# Fitting a helical minibinder to a CHP02436-containing protein

A tryptophan sits amid the helical binding site of this bacterial CHP02436-containing protein, with other hydrophobic side chains and many acidic ones around it. A 78-residue minibinder faces the site with two helices. All structures and effects on binding described here come from computer prediction, not laboratory measurement.

Target sequence: MSENLDYNEKYRLRTKRFAVAIILFYSKHCKQTEELRVIGKQLLRSGTSVAANFRAVTRGRSHAERFSKMCIVVEEIDETQFWLELIEEADMLDKSTFGDIKKETDELVKIFSASKANMKK

Starting binder: DSDDDDDSDAERLERIRKPIAMLLRHLFKQFNRFFEALADVADSSGSGSSSELKAEARDLAEDIRMTIFLIAFFARRL

Modelled complex:
């Protein structure tokens, strides 16, 4: 019981900070060209959606509802990773501009994939 | 693109082809989600969730348009 509360609070805060980091990354780096704006708007939507849907996980009233929202969290963090990888692969931004955001994205993919797997009965 | 160039042309084409391949795989996923969303709209006709499902389908359609824009952007560089 308290373990779920600790988990929920920890990742509610972590995903909120992640969403802020995505917003700042977009604002600082993704307005230089139209193609970066297009990619950046997708990144912004998926990255902030991680936080919003994780908050919904913490508020789910049934196991099925919580699992459904966790599936969305995993999809959104995977998509966030996809957009960051695309920017890097296309060499659209200098590698130093990513800072910690790529590392944090990669970690959240692993964390939420494991969380989703553990929620199956 | 140019048969006259060696290593420099191959490197340039790779930086274009990889993003296109990534975007095409993503587009396939988007189309699958879009057709699922359309099926959900059809199954929900007359229900209270219909407007939310229609909004999701419209958002997916716009996402598809953006992905196609990006594919065209890279394809023009070939």
């Amino acid at each position: 019981m308290s373990e779920n509360l600790d988990y929920n609070e920890k990742y509610r805060l972590r995903t909120k900070r992640f969403a802020v980091a995505i917003i700042l990354f977009y604002s600082k780096h993704c307005k230089q060209t139209e193609e970066l704006r297009v990619i950046g708007k997708q990144l912004l939507r998926s990255g902030t959606s991680v936080a919003a849907n994780f908050r919904a996980v913490t508020r789910g009233r049934s196991h099925a509802e919580r699992f459904s929202k966790m599936c969305i969290v995993v999809e959104e963090i995977d998509e966030t990773q996809f957009w960051l990888e695309l920017i890097e692969e296309a060499d659209m931004l200098d590698k130093s501009t990513f800072g910690d955001i790529k590392k944090e994205t990669d970690e959240l993919v692993k964390i939420f994939s494991a969380s989703k797997a553990n929620m199956k009965k | 693109d140019s048969d006259d160039d060696d290593d420099s042309d191959a490197e340039r084409l790779e930086r274009i082809r990889k993003p296109i391949a990534m975007l095409l795989r993503h587009l396939f996923k988007q189309f699958n989600r879009f057709f699922e969303a359309l099926a959900d709209v059809a199954d929900s006709s007359g229900s209270g969730s219909s407007s939310e499902l229609k909004a999701e389908a419209r958002d997916l359609a716009e996402d598809i348009r953006m992905t196609i824009f990006l594919i065209a952007f890279f394809a023009r560089r070939l």

Each mutant carries two edits to the binder and is compared with the reference, the best design so far. The starting binder is the first reference.

## The hydrophobic face around the target's Trp83

The first mutant has arginine in place of Thr67, which only grazes the target's Trp83, and methionine in place of Phe73, which rests on the target's Glu35. After these edits, the binder is predicted to show a large loss in affinity. Arg67 reaches the target's Phe82, and Met73 spreads over its Glu34, Glu35 and Val38. However, the binder's Leu23 and His26 both lose Trp83, suggesting that the new contacts disturb more valuable ones.

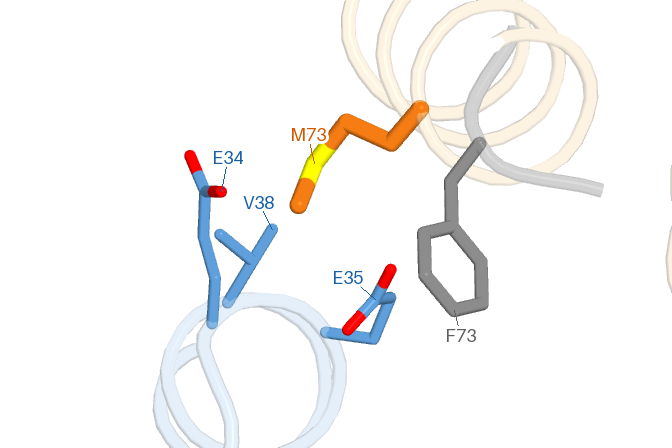
Methionine in place of Phe73 beside the target's Glu34, Glu35 and Val38, with the old side chain gray, the new one orange and target residues blue. Here and below, any dashes link polar atoms that lie close in one sampled model; the text counts only contacts that most of the models share.

Next come asparagine in place of Lys18, which forms a salt bridge with the target's Glu89, and methionine in place of Leu23, which packs against its Trp83 and Leu86. The likely effect is that binding gets much weaker. Asn18 offers Glu89 a hydrogen bond but no charge. Met23 keeps only Leu86, and the binder's Leu70 also leaves Trp83. Either the lost ion pair or the thinner packing could be responsible.

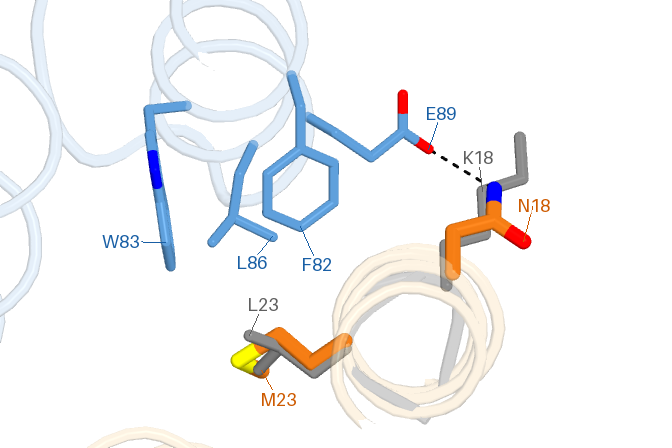
Methionine in place of Leu23 and asparagine in place of Lys18, with the target's Phe82, Trp83, Leu86 and Glu89.

Another mutant puts isoleucine in place of Leu23 and serine in place of Met66, which lies against the target's Val38. These substitutions reduce predicted affinity. Ile23 holds the target's Leu86 but misses Trp83, while little Ser66 scarcely reaches Val38 or Gln42. Isoleucine is as hydrophobic as leucine but branches nearer the backbone, so shape may matter here.

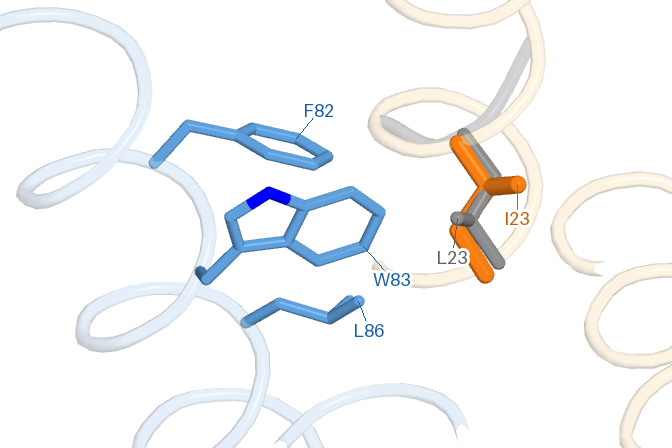
Isoleucine in place of Leu23, with the target's Phe82, Trp83 and Leu86.

Lysine in place of Leu23 is paired with histidine in place of Phe73, changing the residues that touch the target's Trp83, Leu86 and Glu35. The pair leaves the binder's modelled hold far looser. No reliable bound arrangement emerges, so there are no new contacts to read. Burying a charge among hydrophobic side chains is a plausible cost.

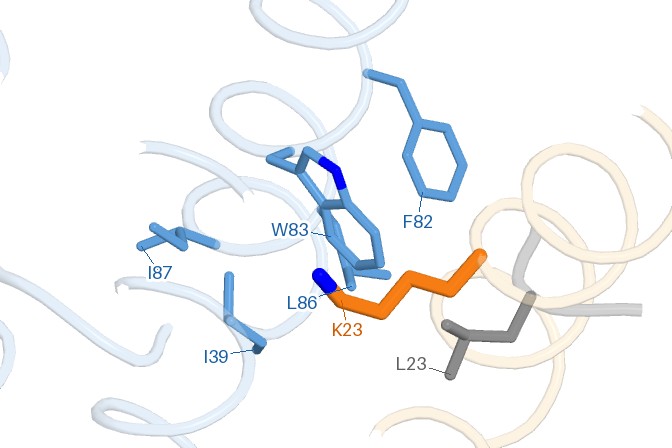
Lysine in place of Leu23, laid onto the reference pose among the target's Ile39, Phe82, Trp83, Leu86 and Ile87.

The following mutant has tyrosine in place of Pro19, which touches the target's Leu86, Glu89 and Ala90, and leucine in place of His26, which touches its Glu79, Phe82 and Trp83. Incorporating them is expected to reduce affinity sharply. The binder shifts: Tyr19 reaches Phe82 and the backbone of Glu85, Leu26 lies on Gln42 and Trp83, and the binder's Lys18 loses Glu89. The tyrosine may be too bulky, and leucine offers no polar group to Glu79.

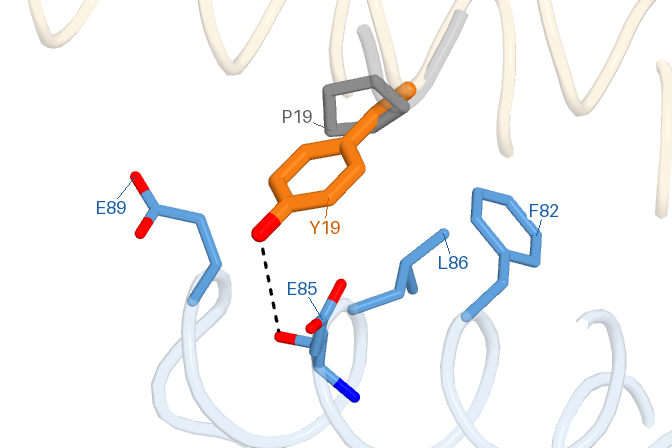
Tyrosine in place of Pro19, with the old binder laid onto the new pose beside the target's Phe82, Glu85, Leu86 and Glu89.

## The second helix along the target's Val38 and Gln42

Here the edits are threonine in place of Met66, which contacts the target's Val38, and tyrosine in place of Phe69, which contacts its Glu34, Glu35 and Val38. After this change, the binder shows a predicted gain in affinity, and the mutant becomes the reference. Thr66 packs against the target's Gln42, and Tyr69 keeps only Val38. Added hydroxyl groups may suit this partly polar surface, but several contacts vanish, and those that remain do not explain the gain.

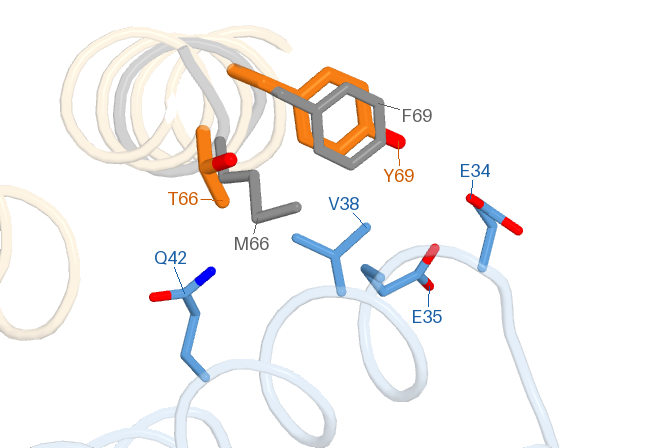
Tyrosine in place of Phe69 and threonine in place of Met66, with the target's Glu34, Glu35, Val38 and Gln42.

The next mutant has asparagine in place of Asp63, now paired with the target's Arg45, and leucine in place of Thr67, which has no steady partner. The likely effect is that binding gets neither stronger nor weaker, so neither edit is kept. Asn63 trades the salt bridge for hydrogen bonds to the target's Gln42 and Glu79. Leu67 reaches its Phe82 and Trp83, while the binder's His26 leaves Trp83. Gains and losses may simply cancel.

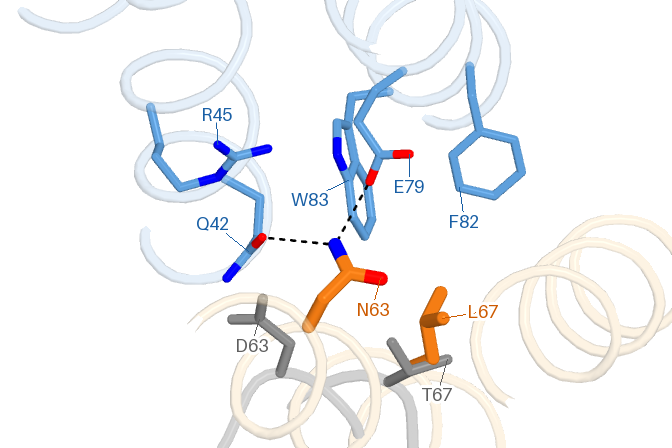
Asparagine in place of Asp63 and leucine in place of Thr67, with the target's Gln42, Arg45, Glu79, Phe82 and Trp83.

## The ends of the site and its acidic flank

Valine in place of Pro19, the neighbor of the target's Leu86, Glu89 and Ala90, comes with arginine in place of Glu56, which has no lasting target contact. These substitutions enhance predicted affinity, and both join Thr66 and Tyr69 in the reference. Val19 keeps Glu89 and Ala90. Arg56, although near the target's positive Arg45, packs on its Ile72 and forms salt bridges with Glu75 and Glu76. The binder's Lys29 also engages the target's Asp78, and His26 and Gln30 hydrogen-bond to its Glu79. Better charge matching is a likely contributor, though valine may also help by supplying the helical backbone hydrogen bond that proline cannot donate.

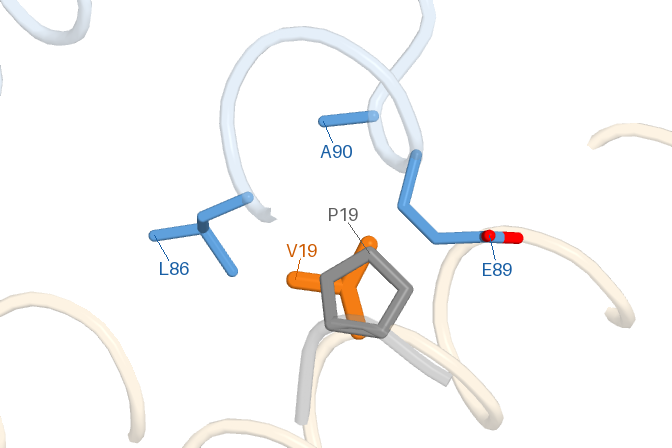
Valine in place of Pro19, with the target's Leu86, Glu89 and Ala90.

Now glutamate in place of Lys29 alters the partner of the target's Asp78, and valine in place of Phe74 alters the residue touching its Met92 in this reference. The edits leave the computed hold looser. Neither new side chain finds a steady contact. Glutamate is probably repelled by the acidic flank, and valine seems too short to reach Met92.

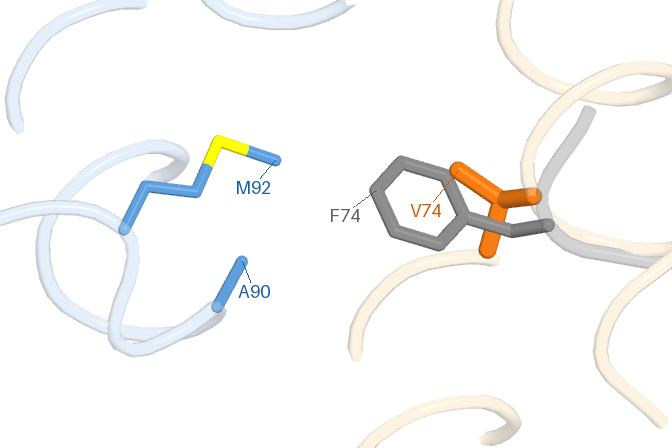
Valine in place of Phe74, with the target's Ala90 and Met92.

The next pair is arginine in place of Lys18, which binds the target's Glu89, and glutamine in place of His26, which hydrogen-bonds to its Glu79 and packs on Glu79 and Phe82. Incorporating them is not expected to alter affinity appreciably, and the reference stays. Arg18 preserves the salt bridge, while Gln26 preserves the hydrogen bond and the Phe82 contact. Both positions appear to tolerate a replacement with the same chemical role.

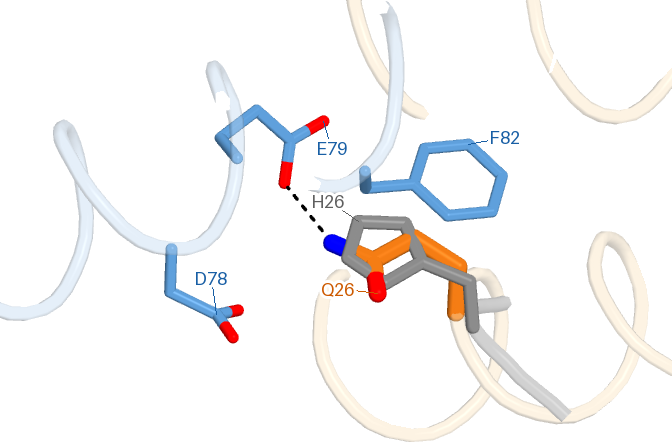
Glutamine in place of His26, with the target's Asp78, Glu79 and Phe82.

Histidine in place of Arg33 is combined with leucine in place of Thr66. The arginine lies on the target's Glu75 and forms salt bridges with its Asp78 and Glu79, and the threonine touches its Gln42. After these edits, the binder shows a predicted loss in affinity. His33 has no steady partner, Leu66 turns to the target's Val38, and the binder's His26 and Gln30 lose their hydrogen bonds to Glu79. Shorter and mostly uncharged, histidine probably cannot sustain this polar network.

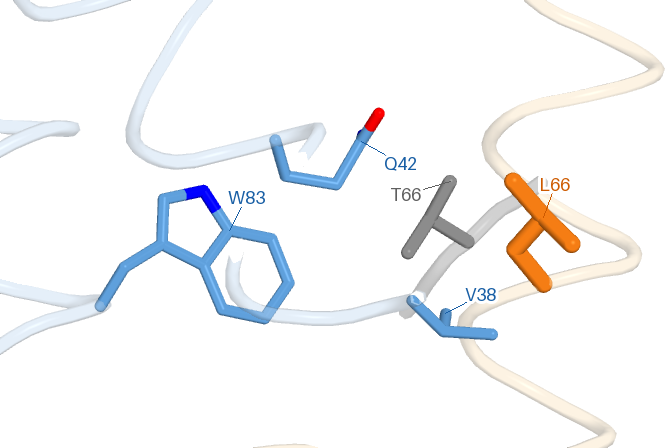
Leucine in place of Thr66, with the target's Val38, Gln42 and Trp83.

Histidine in place of Arg33 appears again, now with threonine in place of Phe73, the contact for the target's Glu35. The likely effect is that binding gets weaker. His33 is again unengaged, Thr73 hardly reaches Glu35, and the binder's Arg56 leaves the target's Ile72. The repeated loss points toward Arg33, although neither mutant isolates it.

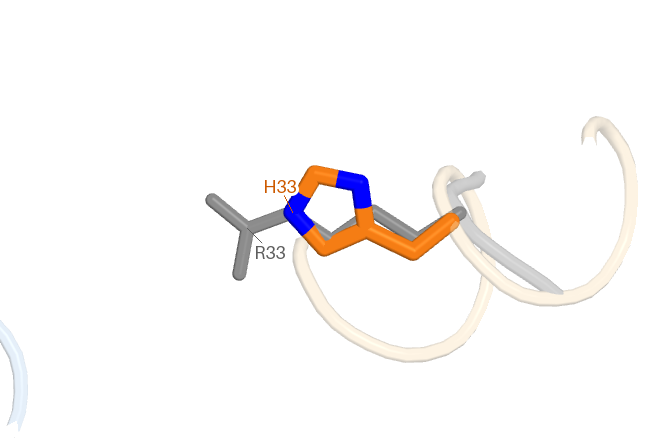
Histidine in place of Arg33, with the old binder laid onto the new pose and no target residue close enough to draw.

Another mutant has tyrosine in place of Lys29, the partner of the target's Asp78, and histidine in place of Asp63, which bonds to its Gln42 and Arg45 while lying near its acidic Glu76 and Glu79. These substitutions reduce modelled affinity. Tyr29 merely brushes the acidic flank, and His63 keeps Gln42 but loses the Arg45 salt bridge. Since the earlier Asn63 mutant gave up that bridge without a net cost, the missing charge at position 29 or the shape of histidine may matter more.

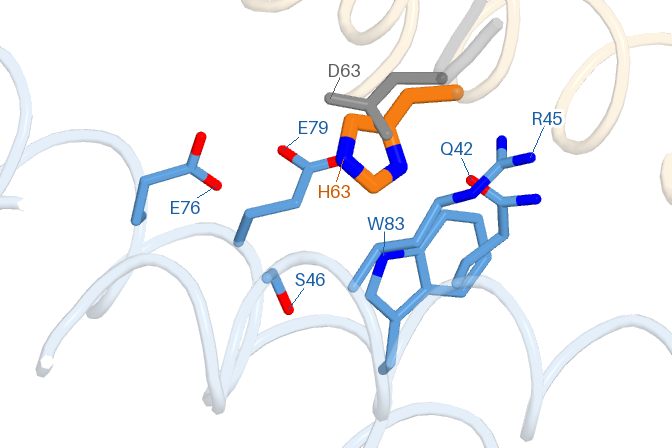
Histidine in place of Asp63, with the target's Gln42, Arg45, Glu76 and Glu79.

## The first helix across the target's Glu79 and Phe82

Phenylalanine in place of Leu23, which now packs on the target's Phe82 and Leu86, accompanies leucine in place of Arg33, the partner of its Asp78 and Glu79. The pair leaves the predicted hold far looser. Phe23 adds a Trp83 contact, but Leu33 keeps only Glu75, and the binder's His26 and Gln30 stop hydrogen-bonding to Glu79. Extra hydrophobic contact apparently cannot replace the polar network, and the larger ring may itself fit poorly.

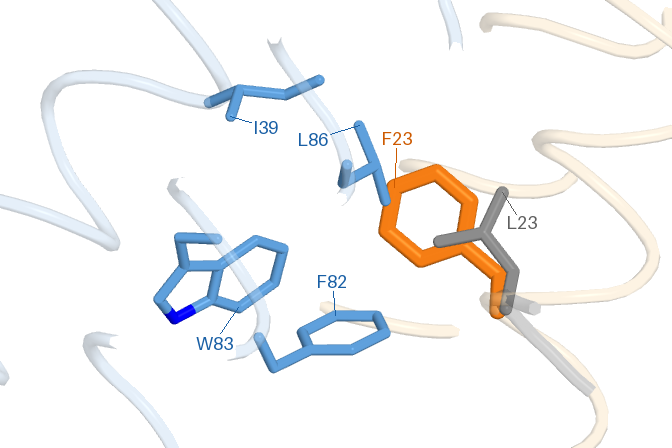
Phenylalanine in place of Leu23, with the target's Ile39, Phe82, Trp83 and Leu86.

Next are histidine in place of Lys18, which pairs with the target's Glu89, and valine in place of His26, which meets its Glu79 and Phe82. Incorporating them is expected to reduce affinity greatly. The complex cannot be modelled with confidence. Unlike arginine and glutamine at these positions, the replacements give up a dependable positive charge and a hydrogen-bonding group, which may explain the difference.

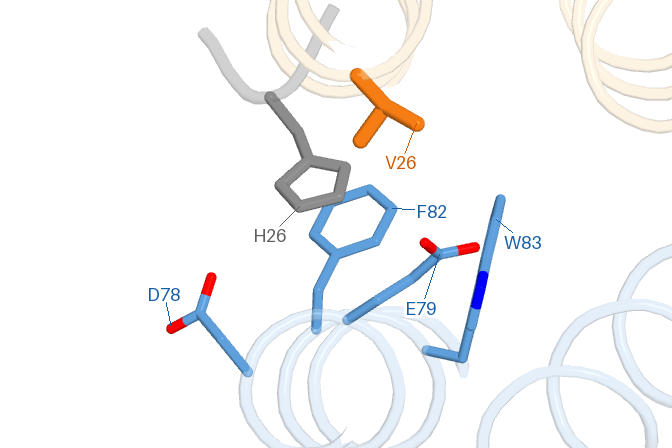
Valine in place of His26, with the target's Asp78, Glu79, Phe82 and Trp83.

Lysine in place of Gln30, which hydrogen-bonds to the target's Glu79, comes with glutamine in place of Glu62, which just grazes its Gln42. After these edits, the binder shows a loss in computed affinity. Gln62 makes no steady contact. Lys30 forms a salt bridge with Glu79 but sits near the target's Arg45, while the binder's Arg33 loses its salt bridges and His26 its hydrogen bond. The added charge seems to compete with an existing network.

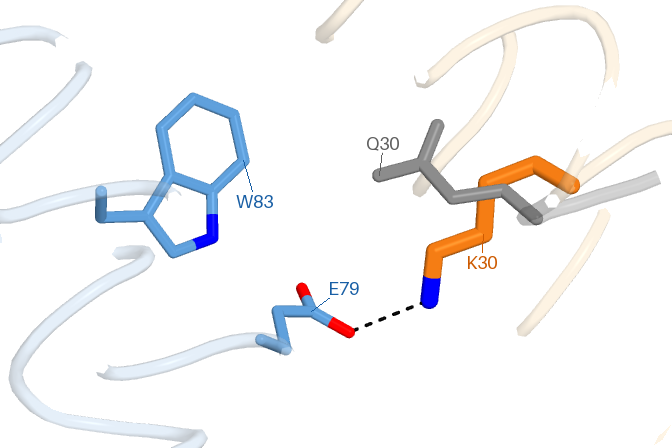
Lysine in place of Gln30, with the target's Glu79 and Trp83.

Isoleucine in place of Arg15, which packs on the target's Ala90 and Asp91, is paired with isoleucine in place of His26, the neighbor of its Glu79 and Phe82. The likely effect is that binding gets much weaker. Ile15 keeps only Ala90, and Ile26 adds Trp83 but cannot hydrogen-bond to Glu79. Packing by the binder's Lys18, Val19 and Leu23 also thins. As with leucine and valine, a purely hydrophobic side chain appears ill-suited to position 26.

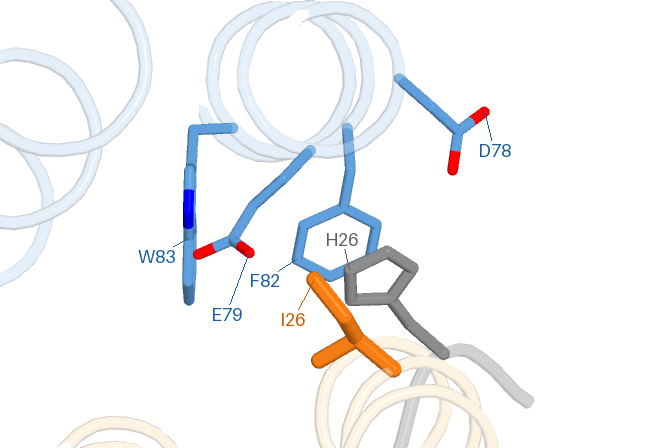
Isoleucine in place of His26, with the target's Asp78, Glu79, Phe82 and Trp83.

## The whole interface

The best design has valine in place of Pro19, arginine in place of Glu56, threonine in place of Met66 and tyrosine in place of Phe69. It is predicted to bind better than the starting binder, with a confidently modelled interface.

Final binder: DSDDDDDSDAERLERIRKVIAMLLRHLFKQFNRFFEALADVADSSGSGSSSELKARARDLAEDIRTTIYLIAFFARRL

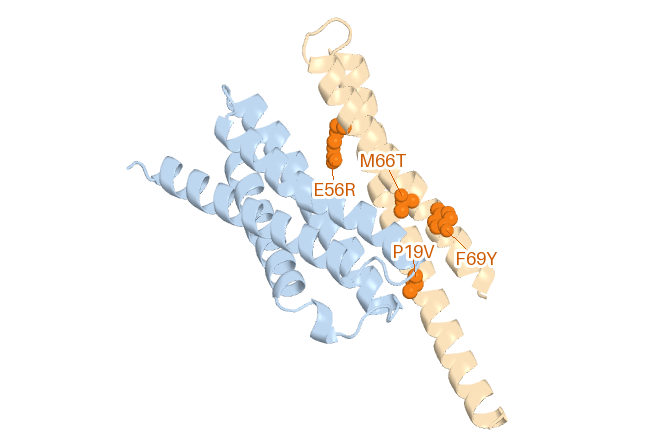
The final complex, with the target pale blue, the binder pale orange and the side chains that differ from the start as orange spheres.

Because edits came in pairs, preferences at single positions remain inferences. The predictions favor a hydrophobic center, with the binder's Met22, Leu23 and Leu70 covering the target's Phe82, Leu86, Trp83, Val38 and Ile39. Around it, they favor compact valine at binder position 19, threonine at 66, tyrosine at 69, and phenylalanine at 73 and 74.

The target's acidic residues call for well-placed positive charge: lysine or arginine at binder position 18 for Glu89, Lys29 and Arg33 for Asp78 and Glu79, and Arg56 for Glu75 and Glu76. Neutral hydrogen bonders fit beside the target's Glu79, with histidine or glutamine at binder position 26, glutamine at 30, and asparagine as an alternative to aspartate at 63.

The predictions argue against replacing Leu23, putting a bulky ring at 19, making 26 purely hydrophobic, removing the positive charge at 18, 29 or 33, or crowding another into position 30.